# Editing an antibody against ferrous iron transport protein A

Target, ferrous iron transport protein A from Proteocatella: MPLSMAATNNEVTVMDFRGNSSVTRRLNELGLVKGTRIKVIQGSRNGSMLIKVLNSKLVINLSTAHGVIVA

Starting antibody Fv, with heavy (H:) and light (L:) chains each numbered sequentially: VH: EVKLDETGGGLVQPGRPMKLSCVASGFTFDPIFYNWVRQSPEKGLEWVAQILGSDFRPETYYSDSVKGRFTISRDDSKSSVYLQMNNLRAEDMGIYYCTSINEESVYWGQGTLVTVSA VL: DVVMTQTPLSLPVSLGDQASISCRSSQSLNPYNFFSAPHWYLQKPGQSPKLLIYKVSNRFSGVPDRFSGSGSGTDFTLKISRVEAEDLGVYFCSQFNADSWTFGGGTKLEIK

Predicted starting complex, target first:
């Protein structure tokens, strides 16, 4: 499922990416690689998500999160 | 212009409480986090507490040195962030800064002095 | 916790000199994520800290181009190409992790 649809307080794993190679590279630079576990902390009122990746927080907009496939 | 105004510092006896306030204004986008950071000659800059901004539910985080004694909170209707400090100790002395963090920005207030003296 | 170690503690210079300040982290930092990457601050005498450089090398608004940042992994450097009187003060590096915010011990830039 897309990361944008993952429930809060759930842990999910990155499975694949829908975007082009440049978008995928940027996501990989942020720590979103296949097999990475993500904790969804909260969605914001203005269309972003706060997530935990490794030992860091990350803010990602929902349109970008939609391109990250998780399980 | 982003502005963070801390108030509430002063002289307090050990074991007593004190409450700091921070009024925030001038943001184009609401901050992702607010923090309190303190500065002393002995320890330099030391992070104290963090709260998520008004676009999120107010989840809080604390340094180990203040857990159980300090509480960070906010009041969105007043654009304010607070630090309730209970059971103050000598090692809590310093200048306390309110900070706001967004993607690509960190702003600091001017600070309020907390002195803990018998 | 991630420890940030700054060197030197004091850096005496003459105006117009180049200055270089080092910050080393105890863990590798991600330069692409604001909530992992190192950031630099200047605290001028009598003032609060102000953001100077974010995510290793990006100058914050209003920061002159004589300030530059570089580095990767655990080793990061702030350089001032020509020191001016307004550059004097204490420089700090910092980084965020999931549950904390940690600072270097500071470097005092001062006139010889």
């Amino acid at each position: 499922m897309p990361l944008s649809m993952a429930a809060t307080n759930n842990e999910v794993t990155v499975m694949d990416f829908r975007g082009n190679s440049s978008v995928t590279r940027r996501l990989n630079e942020l720590g979103l690689v296949k097999g990475t576990r993500i904790k969804v902390i909260q969605g914001s009122r203005n269309g972003s998500m706060l997530i935990k990746v490794l030992n860091s927080k990350l803010v990602i907009n929902l349109s970008t999160a939609h391109g990250v496939i998780v399980a | 212009e982003v502005k963070l105004d801390e108030t509430g510092g002063g002289l307090v006896q050990p074991g007593r409480p004190m409450k700091l306030s921070c009024v925030a204004s001038g943001f184009t986008f609401d901050p992702i986090f607010y923090n309190w950071v303190r500065q002393s000659p002995e320890k330099g800059l030391e992070w104290v507490a963090q709260i998520l901004g008004s676009d999120f539910r107010p989840e809080t985080y604390y340094s180990d040195s203040v857990k159980g004694r300090f509480t960070i909170s906010r009041d969105d209707s007043k654009s304010s962030v607070y630090l309730q400090m209970n059971n103050l100790r000598a090692e809590d002395m310093g200048i306390y800064y309110c900070t706001s963090i967004n993607e690509e920005s960190v702003y600091w207030g001017q600070g309020t002095l907390v002195t803990v003296s018998a | 916790d991630v420890v940030m170690t700054q060197t030197p503690l004091s850096l005496p210079v003459s105006l117009g000199d180049q200055a270089s300040i080092s910050c080393r982290s105890s863990q590798s930092l991600n330069p692409y994520n604001f909530f992992s990457a190192p950031h630099w601050y200047l605290q001028k005498p009598g003032q609060s800290p102000k953001l100077l450089i974010y995510k290793v090398s990006n100058r914050f608004s209003g920061v002159p181009d004589r300030f530059s940042g570089s580095g990767s992994g655990t080793d990061f450097t702030l350089k001032i190409s020509r020191v001016e009187a307004e550059d004097l003060g204490v420089y700090f590096c910092s980084q965020f992790n999931a549950d904390s915010w940690t600072f270097g011990g500071g470097t005092k830039l001062e006139i010889k």

All structures and binding effects here come from computation rather than measurement.

## Design 1

Does L:Q27H + L:N33D outperform the starting sequence at binding?

Prediction: No, it underperforms. In CDR-L1, L:N33 donates a hydrogen bond to the backbone of target K57, or accepts one from it; aspartate loses that bond and meets target L30 and S56 instead. L:H27 gives up a faint contact with target N55. Either edit could be responsible, and the start remains the parent sequence.

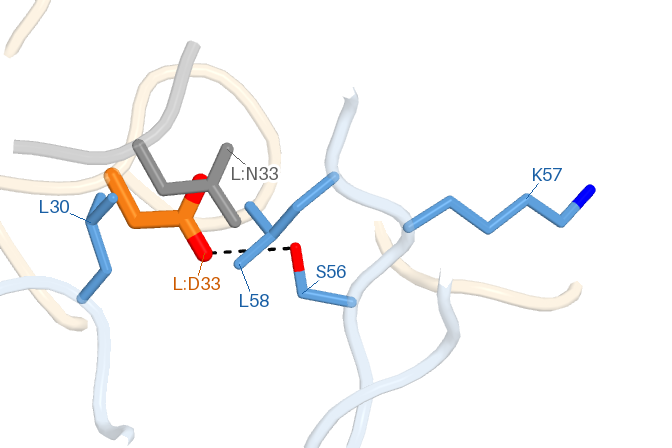
L:N33D near target L30, S56, K57 and L58, with the old side chain gray, the new one orange and the target blue. Dashes in these pictures mark polar contacts in a single prediction; only those that persist from model to model count as bonds in the text.

## Design 2

Is H:I32T + L:S36G predicted to bind more strongly?

Prediction: No, it appears comparable. H:I32 in CDR-H1 rests against target V59, which the smaller, polar threonine only grazes. Serine and glycine at L:36 both just brush target S56. Neither edit is kept.

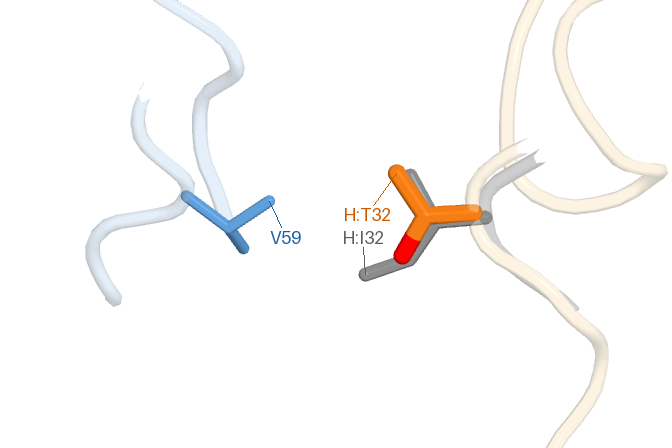
H:I32T beside target V59.

## Design 3

Does H:R57E + L:S36A help or hurt?

Prediction: It helps, and both edits enter the parent sequence. H:57 in CDR-H2 keeps its contacts with target Q42, while glutamate adds a salt bridge to target R45. Simply removing a positive charge near that arginine may be useful. L:A36 hardly meets the target, but neighbouring L:F35 gains contact with target V59, so either edit could contribute.

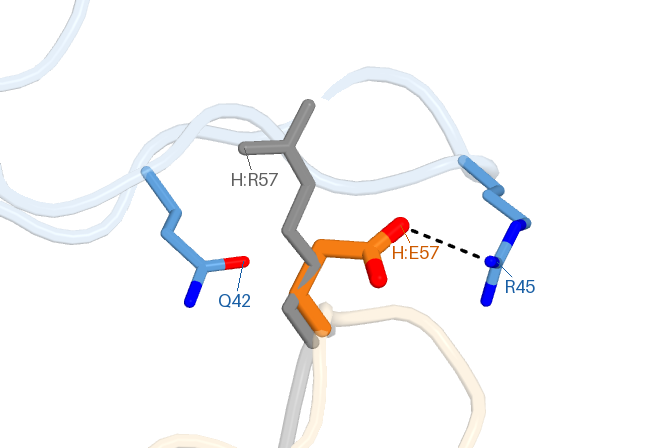
H:R57E with target Q42 and R45.

## Design 4

Is H:F56S + L:F35Y a favourable change for binding?

Prediction: No, it is strongly unfavourable and is dropped. The H:F56 ring in CDR-H2 lies across target Q42, G43, S44 and L50. Serine makes no lasting contact, and its neighbours lose hydrogen bonds to target R45 and N46. Tyrosine at L:35 preserves contact with target K57 and V59, making the heavy-chain edit the likelier cause.

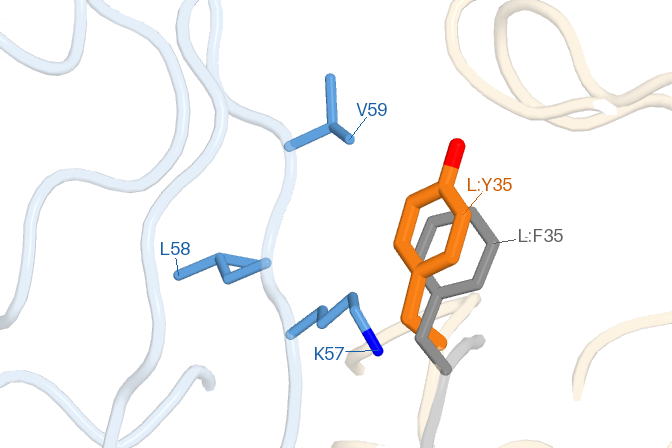
L:F35Y with target K57, L58 and V59.

## Design 5

Does H:D55N outperform the parent sequence?

Prediction: Yes, it outperforms and is carried forward. This CDR-H2 residue retains its backbone hydrogen bond with target R45 and still leans on target N46, although its hydrogen bond to N46 disappears. A neutral amide may suit a loop that now carries H:E57, but the contacts do not explain the gain.

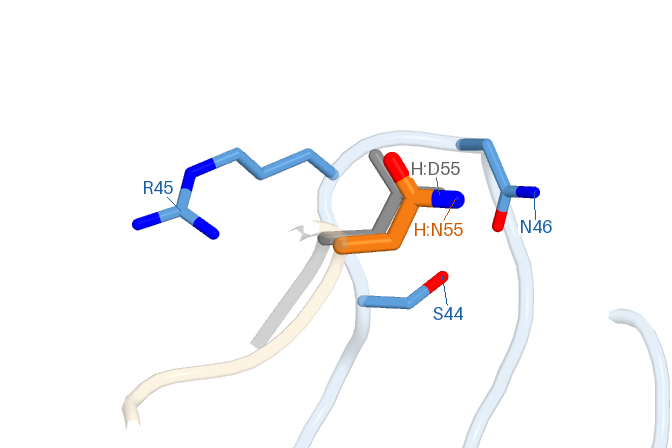
H:D55N with target S44, R45 and N46.

## Design 6

Is L:A98F + L:W101E expected to bind more strongly?

Prediction: Yes, it appears to bind more strongly, and both CDR-L3 edits are kept. L:A98 touches target K52, N55 and S56, with backbone hydrogen bonds to N55 and K57. Phenylalanine preserves all this and extends against target I41 and K57, though some heavy-chain contacts lapse. The added buried surface plausibly helps. L:101 has no stable target contact before or after, but an indirect contribution remains possible.

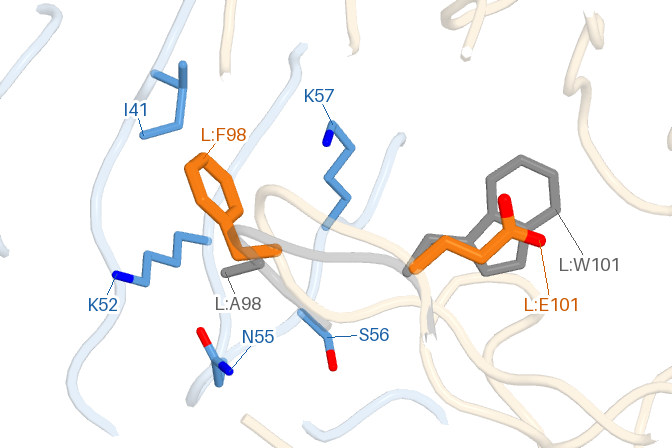
L:A98F + L:W101E with target I41, K52, N55, S56 and K57.

## Design 7

Does H:F56E + H:E57V help or hurt?

Prediction: It hurts badly and is discarded. Both positions disengage, losing the ring's contacts around target L50, the hydrogen bond to target Q42 and the salt bridge to target R45. The antibody shifts, and new contacts, including a salt bridge from H:D30 to target R45, do not appear to compensate.

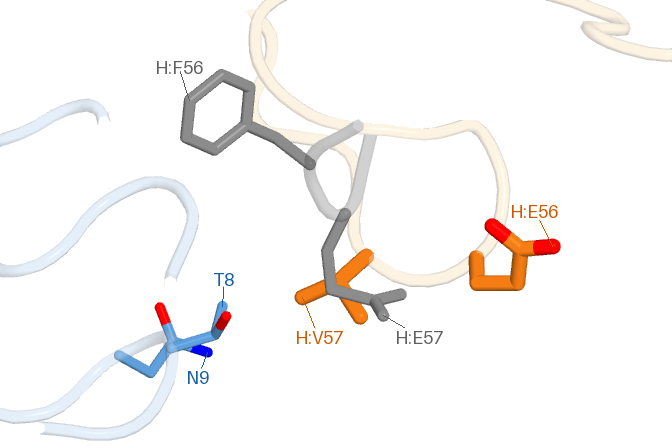
H:F56E + H:E57V with target T8 and N9, the old binder overlaid on the new pose.

## Design 8

Would L:Y32L + L:F98A be favourable for binding?

Prediction: No, it is very unfavourable, so the parent sequence stands. Leucine at L:32 still meets target E29. Alanine at L:98 keeps the backbone hydrogen bonds but no longer presses against target I41 and K57. That suggests the L:F98 ring matters, although losing the tyrosine may also cost something.

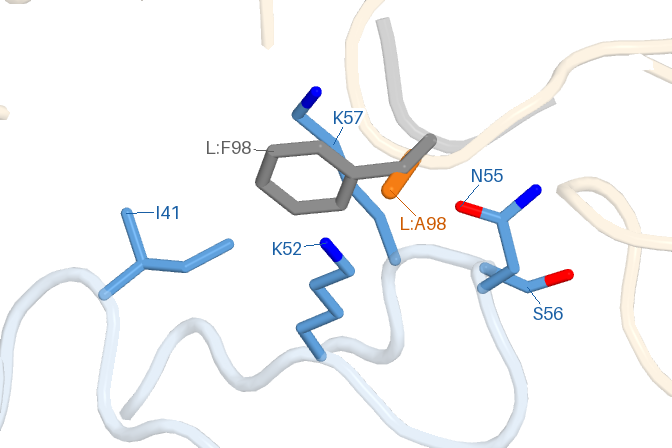
L:F98A with target I41, K52, N55, S56 and K57.

## Design 9

Does H:N55Q + H:E57F outperform the parent sequence?

Prediction: No, they perform alike, and neither edit is adopted. The longer H:Q55 forms hydrogen bonds to target S44 and N46. H:F57 keeps the backbone bond to target Q42 but cannot form the salt bridge to target R45. Gains and losses may cancel, or each may matter little.

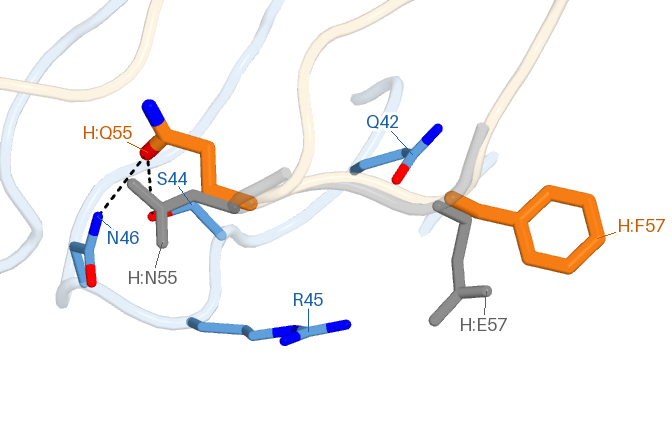
H:N55Q + H:E57F with target Q42, S44, R45 and N46.

## Design 10

Is L:F98D predicted to bind more strongly?

Prediction: No, it appears to bind more weakly and is not kept. Aspartate retains the backbone bonds and forms a salt bridge with target K52, while L:D99 pairs with target K52 and K57. However, the ring's broad contact, reaching target I41, is gone. Lysines have long hydrocarbon stems, and covering this patch seems worth more than matching its charges.

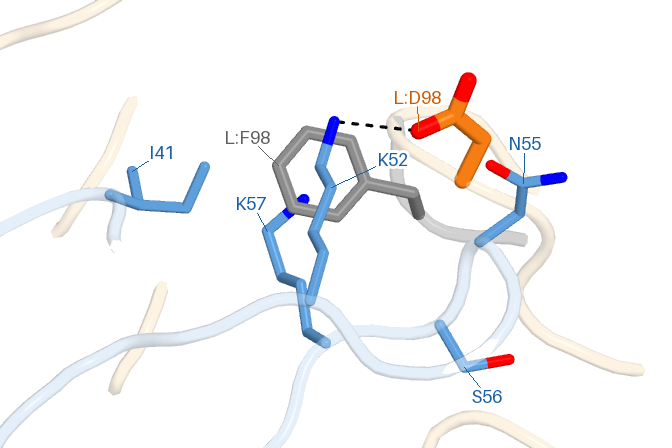
L:F98D with target I41, K52, N55, S56 and K57.

## Design 11

Does H:L52T + L:F35D help or hurt?

Prediction: It hurts severely and is rejected. In the parent sequence, H:L52 in CDR-H2 sits against target L50, and L:F35 in CDR-L1 covers target K57 and V59. The variant cannot be placed reliably, so its contacts are unknown. Smaller, polar side chains probably suit these strand residues poorly, though the two effects cannot be separated.

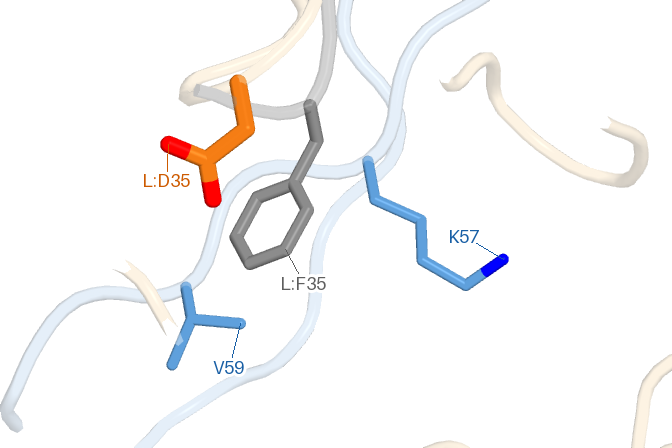
L:F35D with target K57 and V59, the variant overlaid on the parent's pose.

## Design 12

Is H:F33N a favourable edit for binding?

Prediction: No, it is highly unfavourable, and phenylalanine stays. H:F33 in CDR-H1 lies against target K57; with asparagine, no dependable binding arrangement emerges. The ring may cradle the lysine or support the antibody's own loops in a way a small amide cannot.

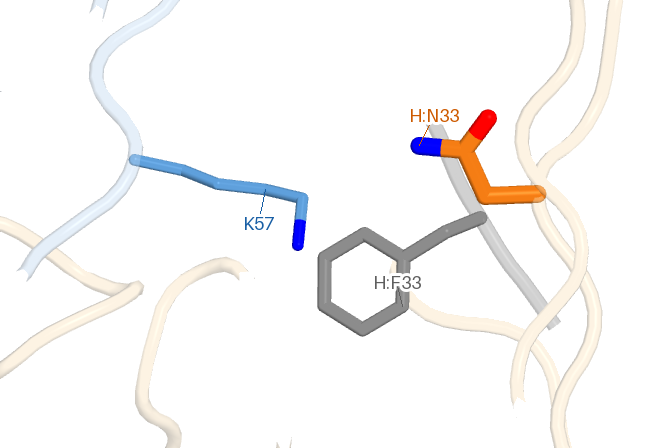
H:F33N with target K57, the variant overlaid on the parent's pose.

## Design 13

Does H:E57I outperform the parent sequence?

Prediction: No, they perform alike, and glutamate is retained. Isoleucine keeps the backbone hydrogen bond to target Q42 but loses the close fit against it and the salt bridge to target R45. That bridge therefore seems dispensable. Any benefit from H:R57E in design 3 may come mainly from removing arginine.

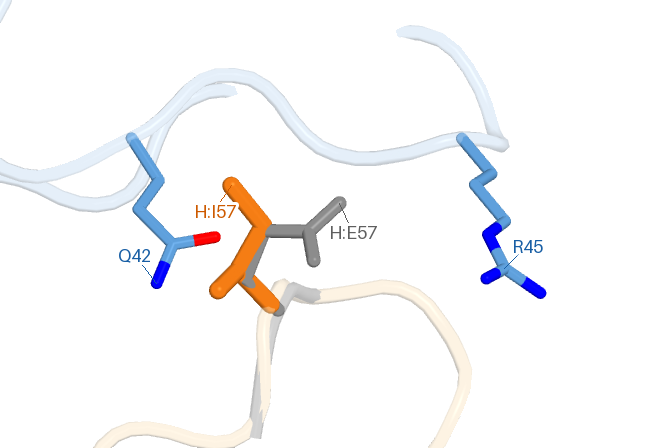
H:E57I with target Q42 and R45.

## Design 14

Is H:E57P + L:F98A expected to bind more strongly?

Prediction: No, it appears to bind far more weakly and is set aside. Proline still touches target Q42, but it lacks a backbone NH and the hydrogen bond disappears. Alanine again gives up the ring's contacts with target I41 and K57. Both losses could contribute.

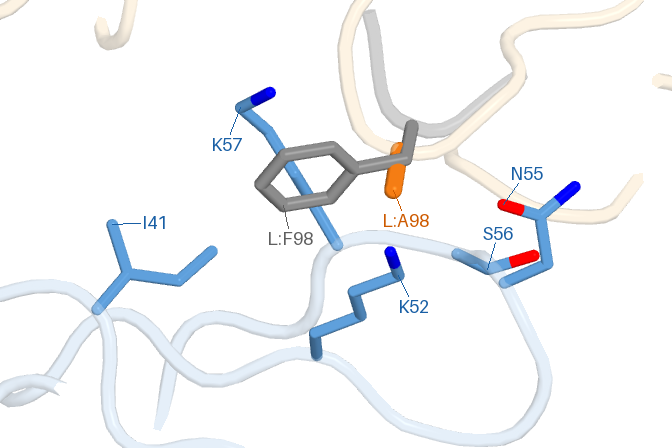
L:F98A beside target I41, K52, N55, S56 and K57.

## Design 15

Does H:F56S alone help or hurt?

Prediction: It hurts greatly and is not adopted. Contacts with target Q42, G43, S44 and L50 vanish, the antibody shifts, and H:54 to H:56 lose their backbone bonds to target R45. The ring seems to anchor CDR-H2, and its loss could account for designs 4 and 7.

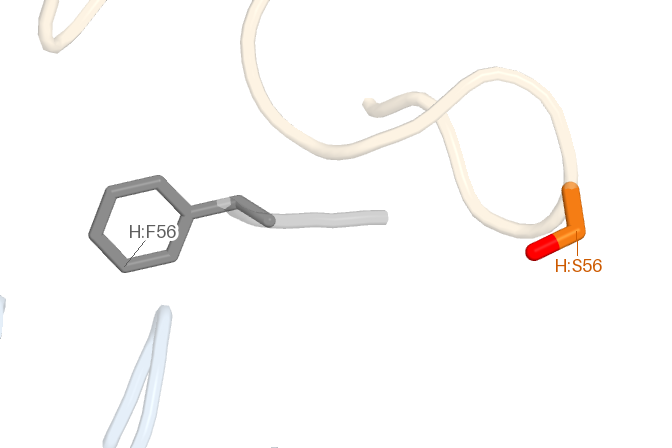
H:F56S, the old binder overlaid on the new pose, with no target residue near enough to draw.

## What this target wants

The best design comes from design 6 and carries H:D55N + H:R57E + L:S36A + L:A98F + L:W101E. It is predicted to bind far better than the start, with a confidently modelled interface.

Final sequence: VH: EVKLDETGGGLVQPGRPMKLSCVASGFTFDPIFYNWVRQSPEKGLEWVAQILGSNFEPETYYSDSVKGRFTISRDDSKSSVYLQMNNLRAEDMGIYYCTSINEESVYWGQGTLVTVSA VL: DVVMTQTPLSLPVSLGDQASISCRSSQSLNPYNFFAAPHWYLQKPGQSPKLLIYKVSNRFSGVPDRFSGSGSGTDFTLKISRVEAEDLGVYFCSQFNFDSETFGGGTKLEIK

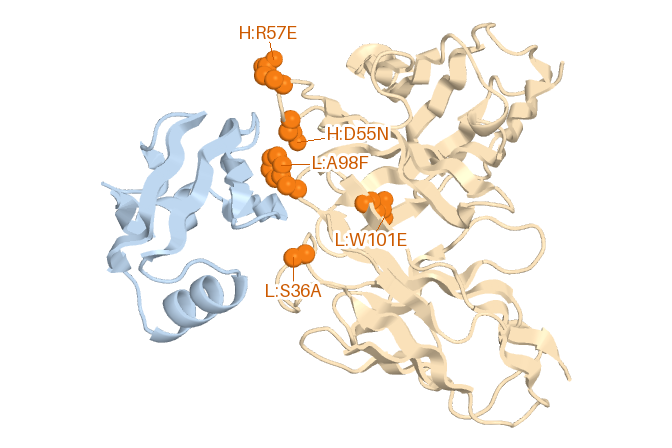
The final complex, with the target pale blue, the binder pale orange and side chains that differ from the start as orange spheres.

The predictions favour aromatic side chains against the target's strands: H:F56 over target Q42 to S44 and L50, H:F33 against target K57, and L:F98 spanning target I41, K52 and N55 to K57. Single edits support each. Hydrophobic H:L52 and L:F35 also look valuable, though the evidence comes from replacing them together.

Around these anchors, the predictions favour preserving CDR-H2's backbone hydrogen bonds to target Q42 and R45, with asparagine preferred to aspartate at H:55. H:57 accepts glutamate or isoleucine, while paired edits cast doubt on arginine and proline there. Above all, the predictions argue against trading the anchoring rings for small polar or acidic side chains, even where that creates salt bridges.